Design review of a minibinder against a bacterial GNAT family N-acetyltransferase

The target is a bacterial GNAT family N-acetyltransferase with the sequence: MQRLYIATEKFGPSDGAAWKNYIEWSGLTQLTEVATLDGMLCHFAVPETKDTHWPYIVHEDNMLNFFVDLDFLLSELDDMRKLNILGVIRRPSEEVRSLNWEGFAFLGYDLMDKDVGNSALTNCGGFPEAFANSELSSVGLIPEFERAVEIQRALRSKYYPPERHADCDLWAIFRRQDD

The starting binder is: LSADQKDVIKSLKQWARKVKRKMDRIGDPEENREIRQKFEDKAKRVAKIFGISDELLQEVLDLLD

All structures and outcomes here come from computation, not from measurement.

The first design makes the replacement Q14N in helix 1 of the binder, where the glutamine rests against target P47 and E48 and hydrogen bonds to E48. The change is computed to be neutral, so the starting sequence remains the incumbent, the best design so far. The shorter asparagine still touches E48, but the hydrogen bond is gone, as is the salt bridge from binder R17 to E48. Neither appears essential.

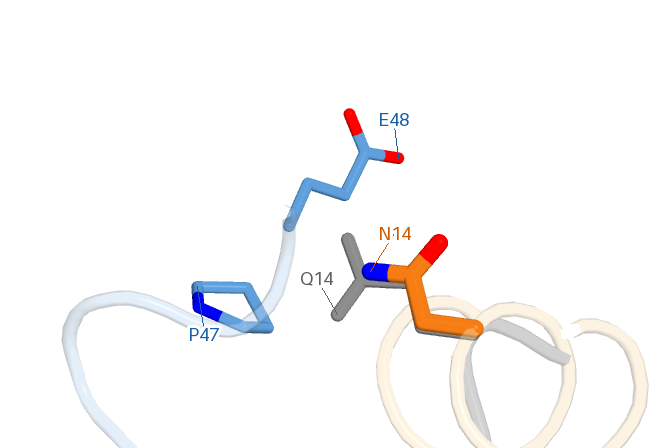
Q14N beside target P47 and E48, with the old side chain in gray, the new one in orange and target residues in blue. These views use one predicted model apiece and draw its polar contacts as dashes; the text follows the consensus of the predictions, so the two can differ.

In helix 2, I49T replaces an isoleucine that lies against target Y22 and makes a backbone hydrogen bond to target N21. This is computed to be unfavorable and is dropped. The binder cannot be placed reliably, so its new contacts are unknown. Threonine is smaller and more polar, and probably covers the tyrosine ring less well.

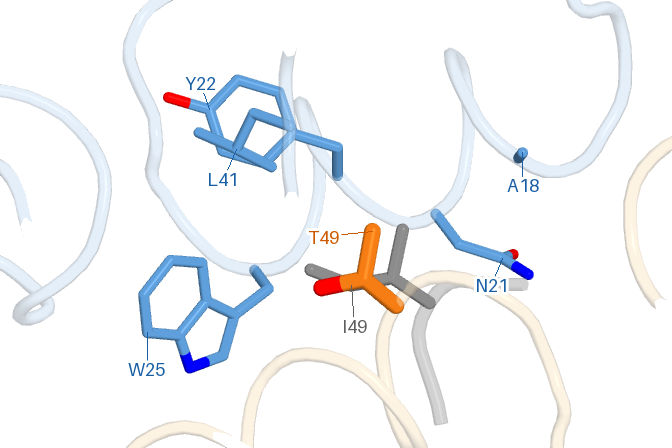
I49T with target A18, N21, Y22, W25 and L41.

One residue along, F50I exchanges a phenylalanine that sits against target F11 and A18. The replacement is computed to be strongly unfavorable, and the incumbent stands. No trustworthy model of the complex results. Hydrophobicity alone seems insufficient here, perhaps because a short, branched side chain cannot reach the surface that the flat ring covers.

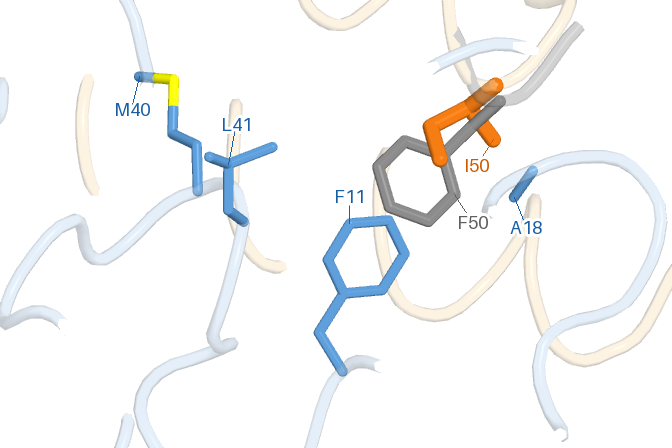
F50I with target F11, A18, M40 and L41.

K42E reverses the charge of a helix 2 lysine that forms a salt bridge with target D38, touches target M40 and N118, and hydrogen bonds to the backbone of target G117. The reversal is computed to be unfavorable and is set aside. The binding geometry is uncertain, but repulsion between the glutamate and D38 is a plausible cause.

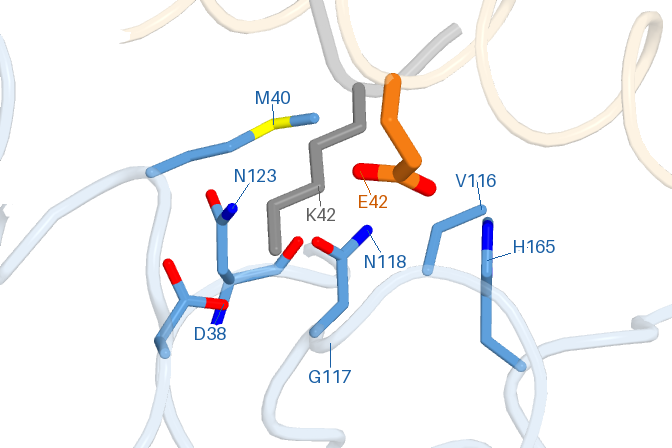
K42E among target D38, M40, V116, G117, N118, N123 and H165.

S11Q lengthens a helix 1 side chain that touches target H43. Its effect is computed to be neutral, and serine stays. Glutamine meets the same histidine without adding a hydrogen bond, while the salt bridge from binder R17 to target E48 again lapses. The site seems to have room for a larger polar residue but little to offer it.

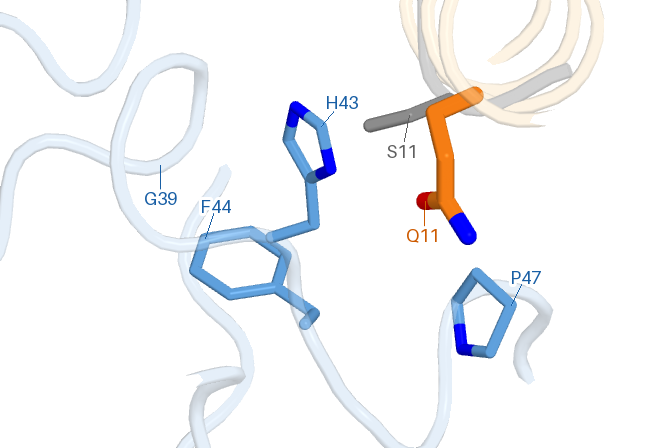
S11Q with target G39, H43, F44 and P47.

F50M returns to the binder phenylalanine that covers target F11 and A18. This design is computed to be unfavorable, so F50 is retained. Methionine holds on to A18 but loses F11. Its length and flexibility may explain why it costs less than isoleucine, and both results suggest that contact between the aromatic rings matters.

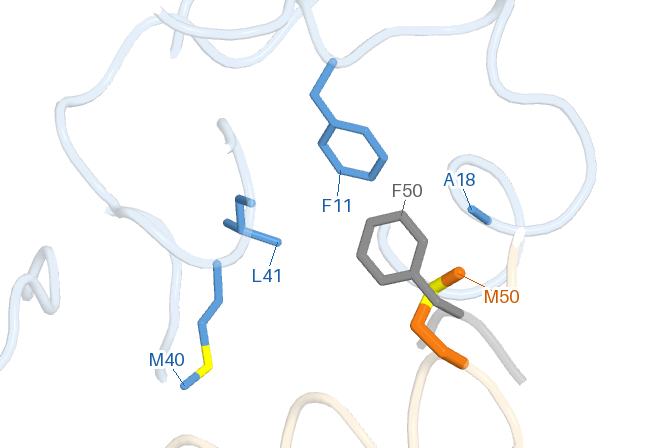
F50M with target F11, A18, M40 and L41.

In helix 1, K22H replaces a lysine that pairs with target D115, leans on target M63 and hydrogen bonds to the target backbone at D61 and K114. The outcome is computed to be strongly unfavorable, leaving the incumbent in place. There is no dependable structure to inspect. Histidine, shorter and mostly uncharged, probably cannot link these acidic loops as the lysine does.

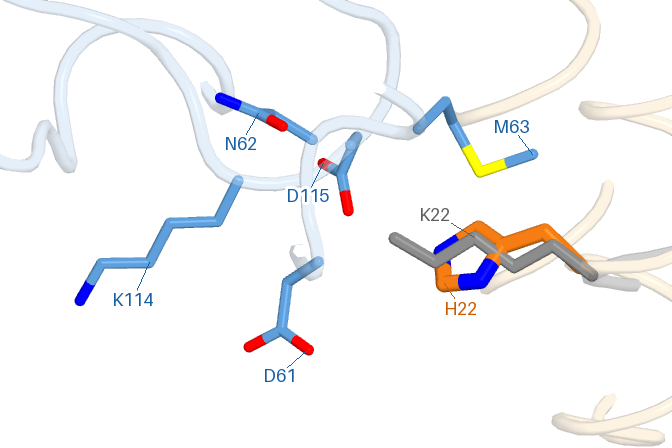
K22H with target D61, N62, M63, K114 and D115.

Near the start of helix 1, D4Q changes an aspartate that lies close to another negative charge, target D15. The replacement is computed to be favorable, and this design becomes the incumbent. Glutamine hydrogen bonds to D15, so the gain likely comes from turning a repulsion into an attraction. It comes despite the loss of the salt bridge between binder R17 and target E48.

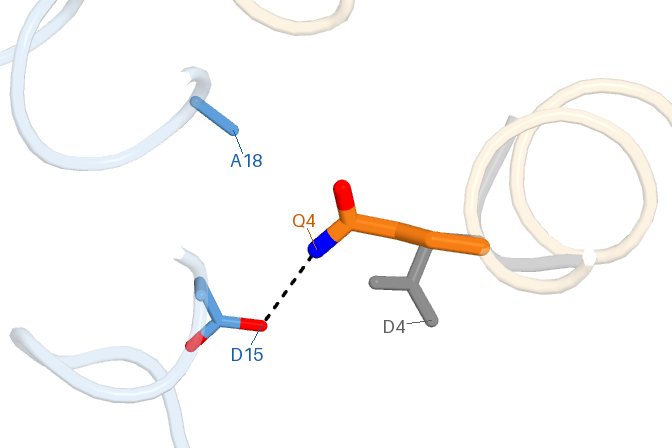
D4Q with target D15 and A18.

The next design combines W15N and K42A. In the incumbent, binder W15 spreads over target G39, M40, F44, M63, V116 and G117, while binder K42 touches target M40 and N118 and hydrogen bonds to the backbone of target N123. The pair is computed to be favorable, and both replacements are carried forward.

Binder N15 now touches only target M63, and A42 only target M40. Elsewhere, binder R17 regains its salt bridge to target E48, and binder K22 and I35 settle against target D61 and D115, respectively. Removing bulk may let the helices seat better against these loops, though neither replacement can be credited alone. Position 42 evidently can do without a positive charge here, which suggests that the trouble with K42E is the added acid.

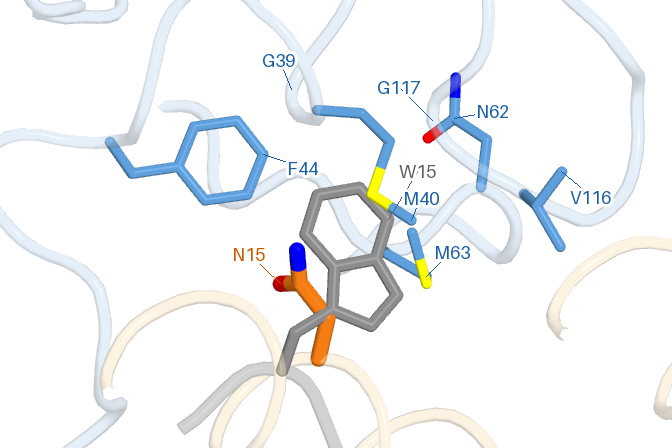
W15N with target G39, M40, F44, N62, M63, V116 and G117.

E31R reverses the charge of a helix 2 glutamate that has no consistent contact with the target. It is computed to be favorable and joins the incumbent. The arginine forms a salt bridge with target D115, and binder R45 gains a hydrogen bond to target N123, although binder D7 moves close to the like charge of target E9. A better charge match with the acidic loop around D115 is one possible reason for the gain.

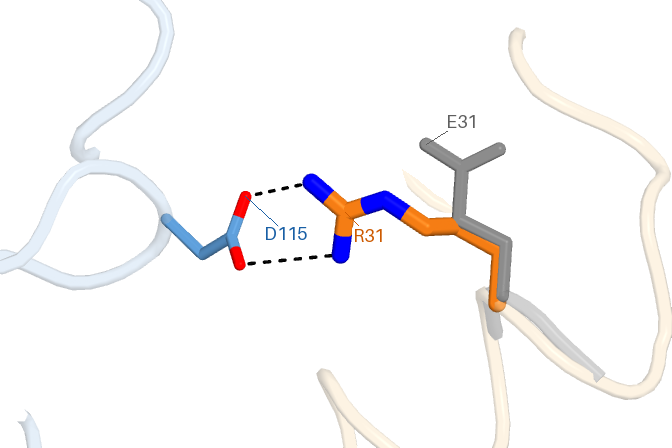
E31R with target D115.

K48W puts a tryptophan in place of a helix 2 lysine that only grazes target N21. The result is computed to be neutral, and lysine is kept. The ring lies against N21, while binder R45 loses its hydrogen bond to target H165. Covering a polar, probably exposed asparagine may bring little hydrophobic benefit.

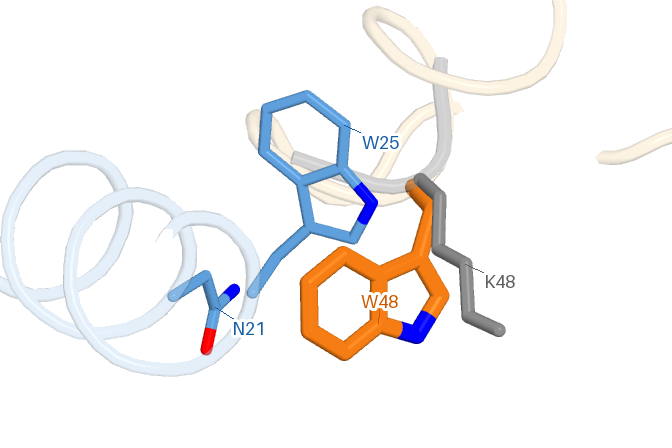
K48W with target N21 and W25.

R45P removes a helix 2 arginine that rests on target W25 and N123 and hydrogen bonds to target N123 and H165. This too is computed to be neutral and is not adopted. Proline keeps only the W25 contact, but backbone hydrogen bonds appear between binder N15 and target G39 and between binder K38 and target H165. These may offset the losses, though the contacts do not explain why a residue that usually disrupts helices is tolerated.

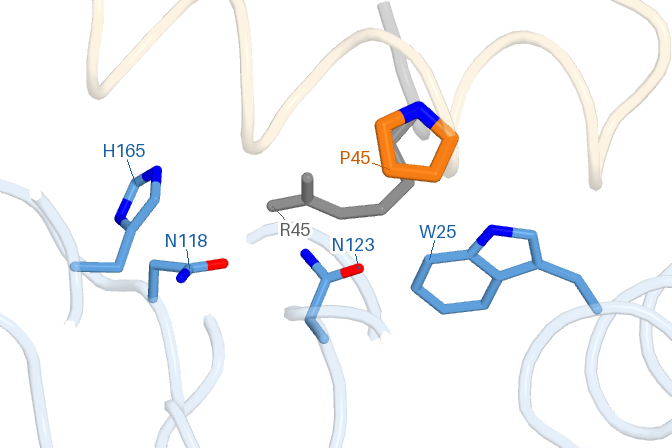
R45P with target W25, N118, N123 and H165.

K44R swaps one basic residue for another at a helix 2 position with no lasting target contact. The swap is computed to be neutral, and the incumbent is unchanged. Arginine finds no partner either, as might be expected when the charge is conserved away from the interface.

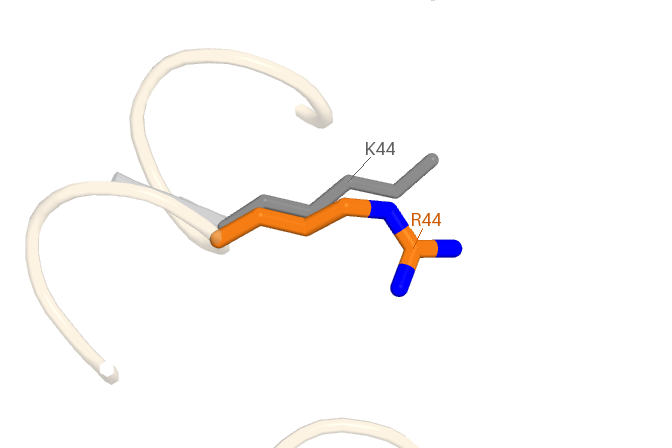
K44R, with no target residue near enough to be drawn.

Another design makes K44R and K48W together, replacing the binder lysine that stays clear of the target and the one that brushes target N21. The combination is computed to be neutral, so neither is kept. As in the separate designs, R44 has no partner, W48 lies on N21, and binder R45 loses its bond to target H165. There is no sign that the replacements cooperate.

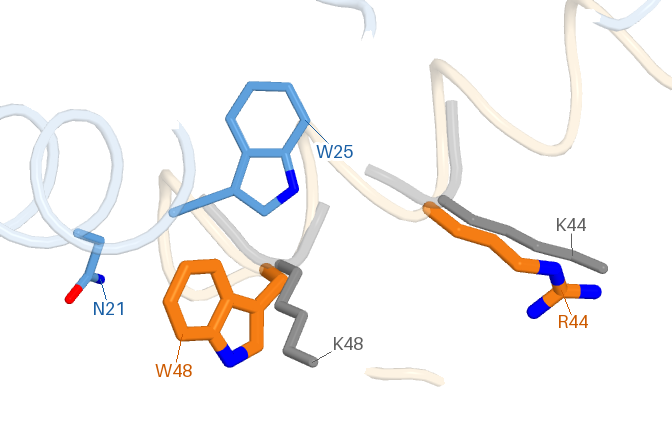
K48W and K44R with target N21 and W25.

E34M replaces a helix 2 glutamate that touches target P162. The change is computed to be neutral, and glutamate remains. Methionine makes no persistent contact with the target, which suggests that touching P162 from this position contributes little.

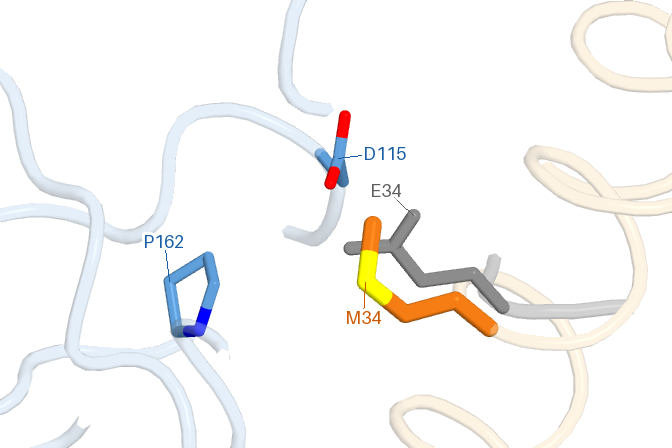
E34M with target D115 and P162.

N15F puts an aromatic ring back at binder position 15, where asparagine touches only target M63. This design is computed to be neutral, so N15 stays. Phenylalanine reaches target G39, M40 and F44 as well as M63, and binder L12 comes to rest on M40. The broader contact brings no predicted advantage, so this position seems to accept a ring without needing one.

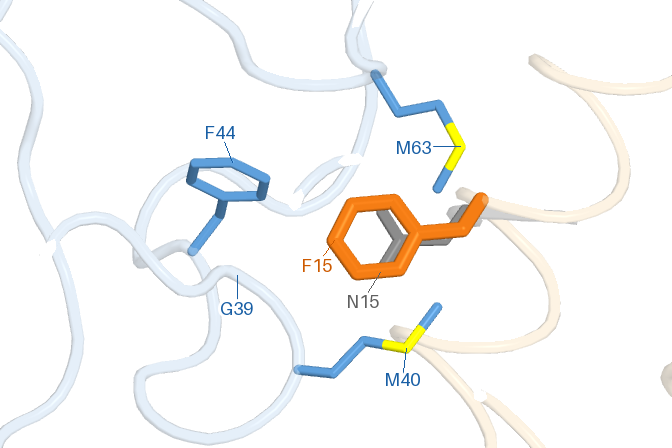
N15F with target G39, M40, F44 and M63.

R31D and E34K together reverse two charges in helix 2, where R31 pairs with target D115 and E34 touches target P162. The double replacement is computed to be neutral and is not carried forward. D31 has no regular partner, and K34 only skims target E163. The salt bridge from position 31 is thus dispensable in this setting. Since the pair preserves net charge, the gain from E31R may reflect the overall charge of this stretch more than one specific bridge, though the two replacements are not tested apart.

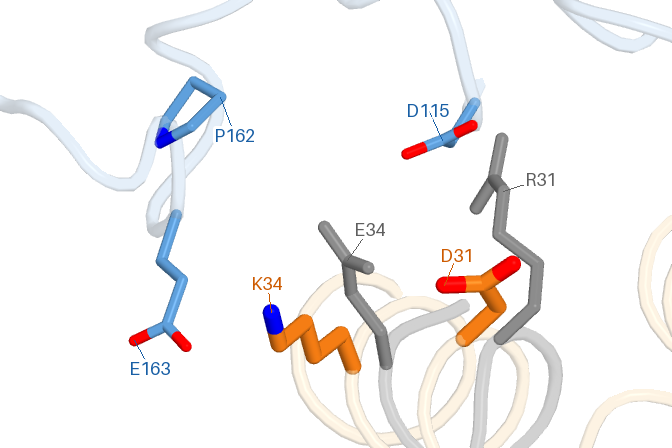
E34K and R31D with target D115, P162 and E163.

The best design overall carries D4Q, W15N, E31R and K42A, and is computed to be strongly favorable relative to the start. Its sequence is: LSAQQKDVIKSLKQNARKVKRKMDRIGDPERNREIRQKFEDAAKRVAKIFGISDELLQEVLDLLD

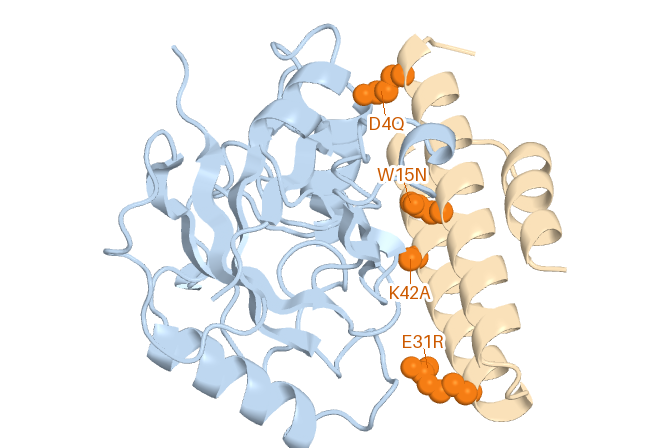
The final complex, with the target in pale blue, the binder in pale orange and side chains that differ from the start as orange spheres.

For this target, the predictions favor a binder with a hydrophobic anchor and a basic patch. The anchor is binder I49 and F50, set against target F11, A18 and Y22, and it calls for a nonpolar side chain at 49 and an aromatic ring at 50. The patch faces target D61, D113 and D115 and is built around the long, positive side chain of binder K22. Binder R25, R31 and K38 add modelled salt bridges there, although R25 and K38 are untested.

Elsewhere, the predictions favor a neutral hydrogen bonding residue at binder position 4, opposite target D15, and the smaller pairing of asparagine at 15 with alanine at 42, beside target M63 and M40. They argue against acids at 4 and 42, histidine at 22, threonine at 49 and loss of the ring at 50. The replacements tried at 11, 14, 34, 44, 45 and 48 make little predicted difference, and extra contact from a ring at 15 or 48 is not in itself a reason to expect tighter binding.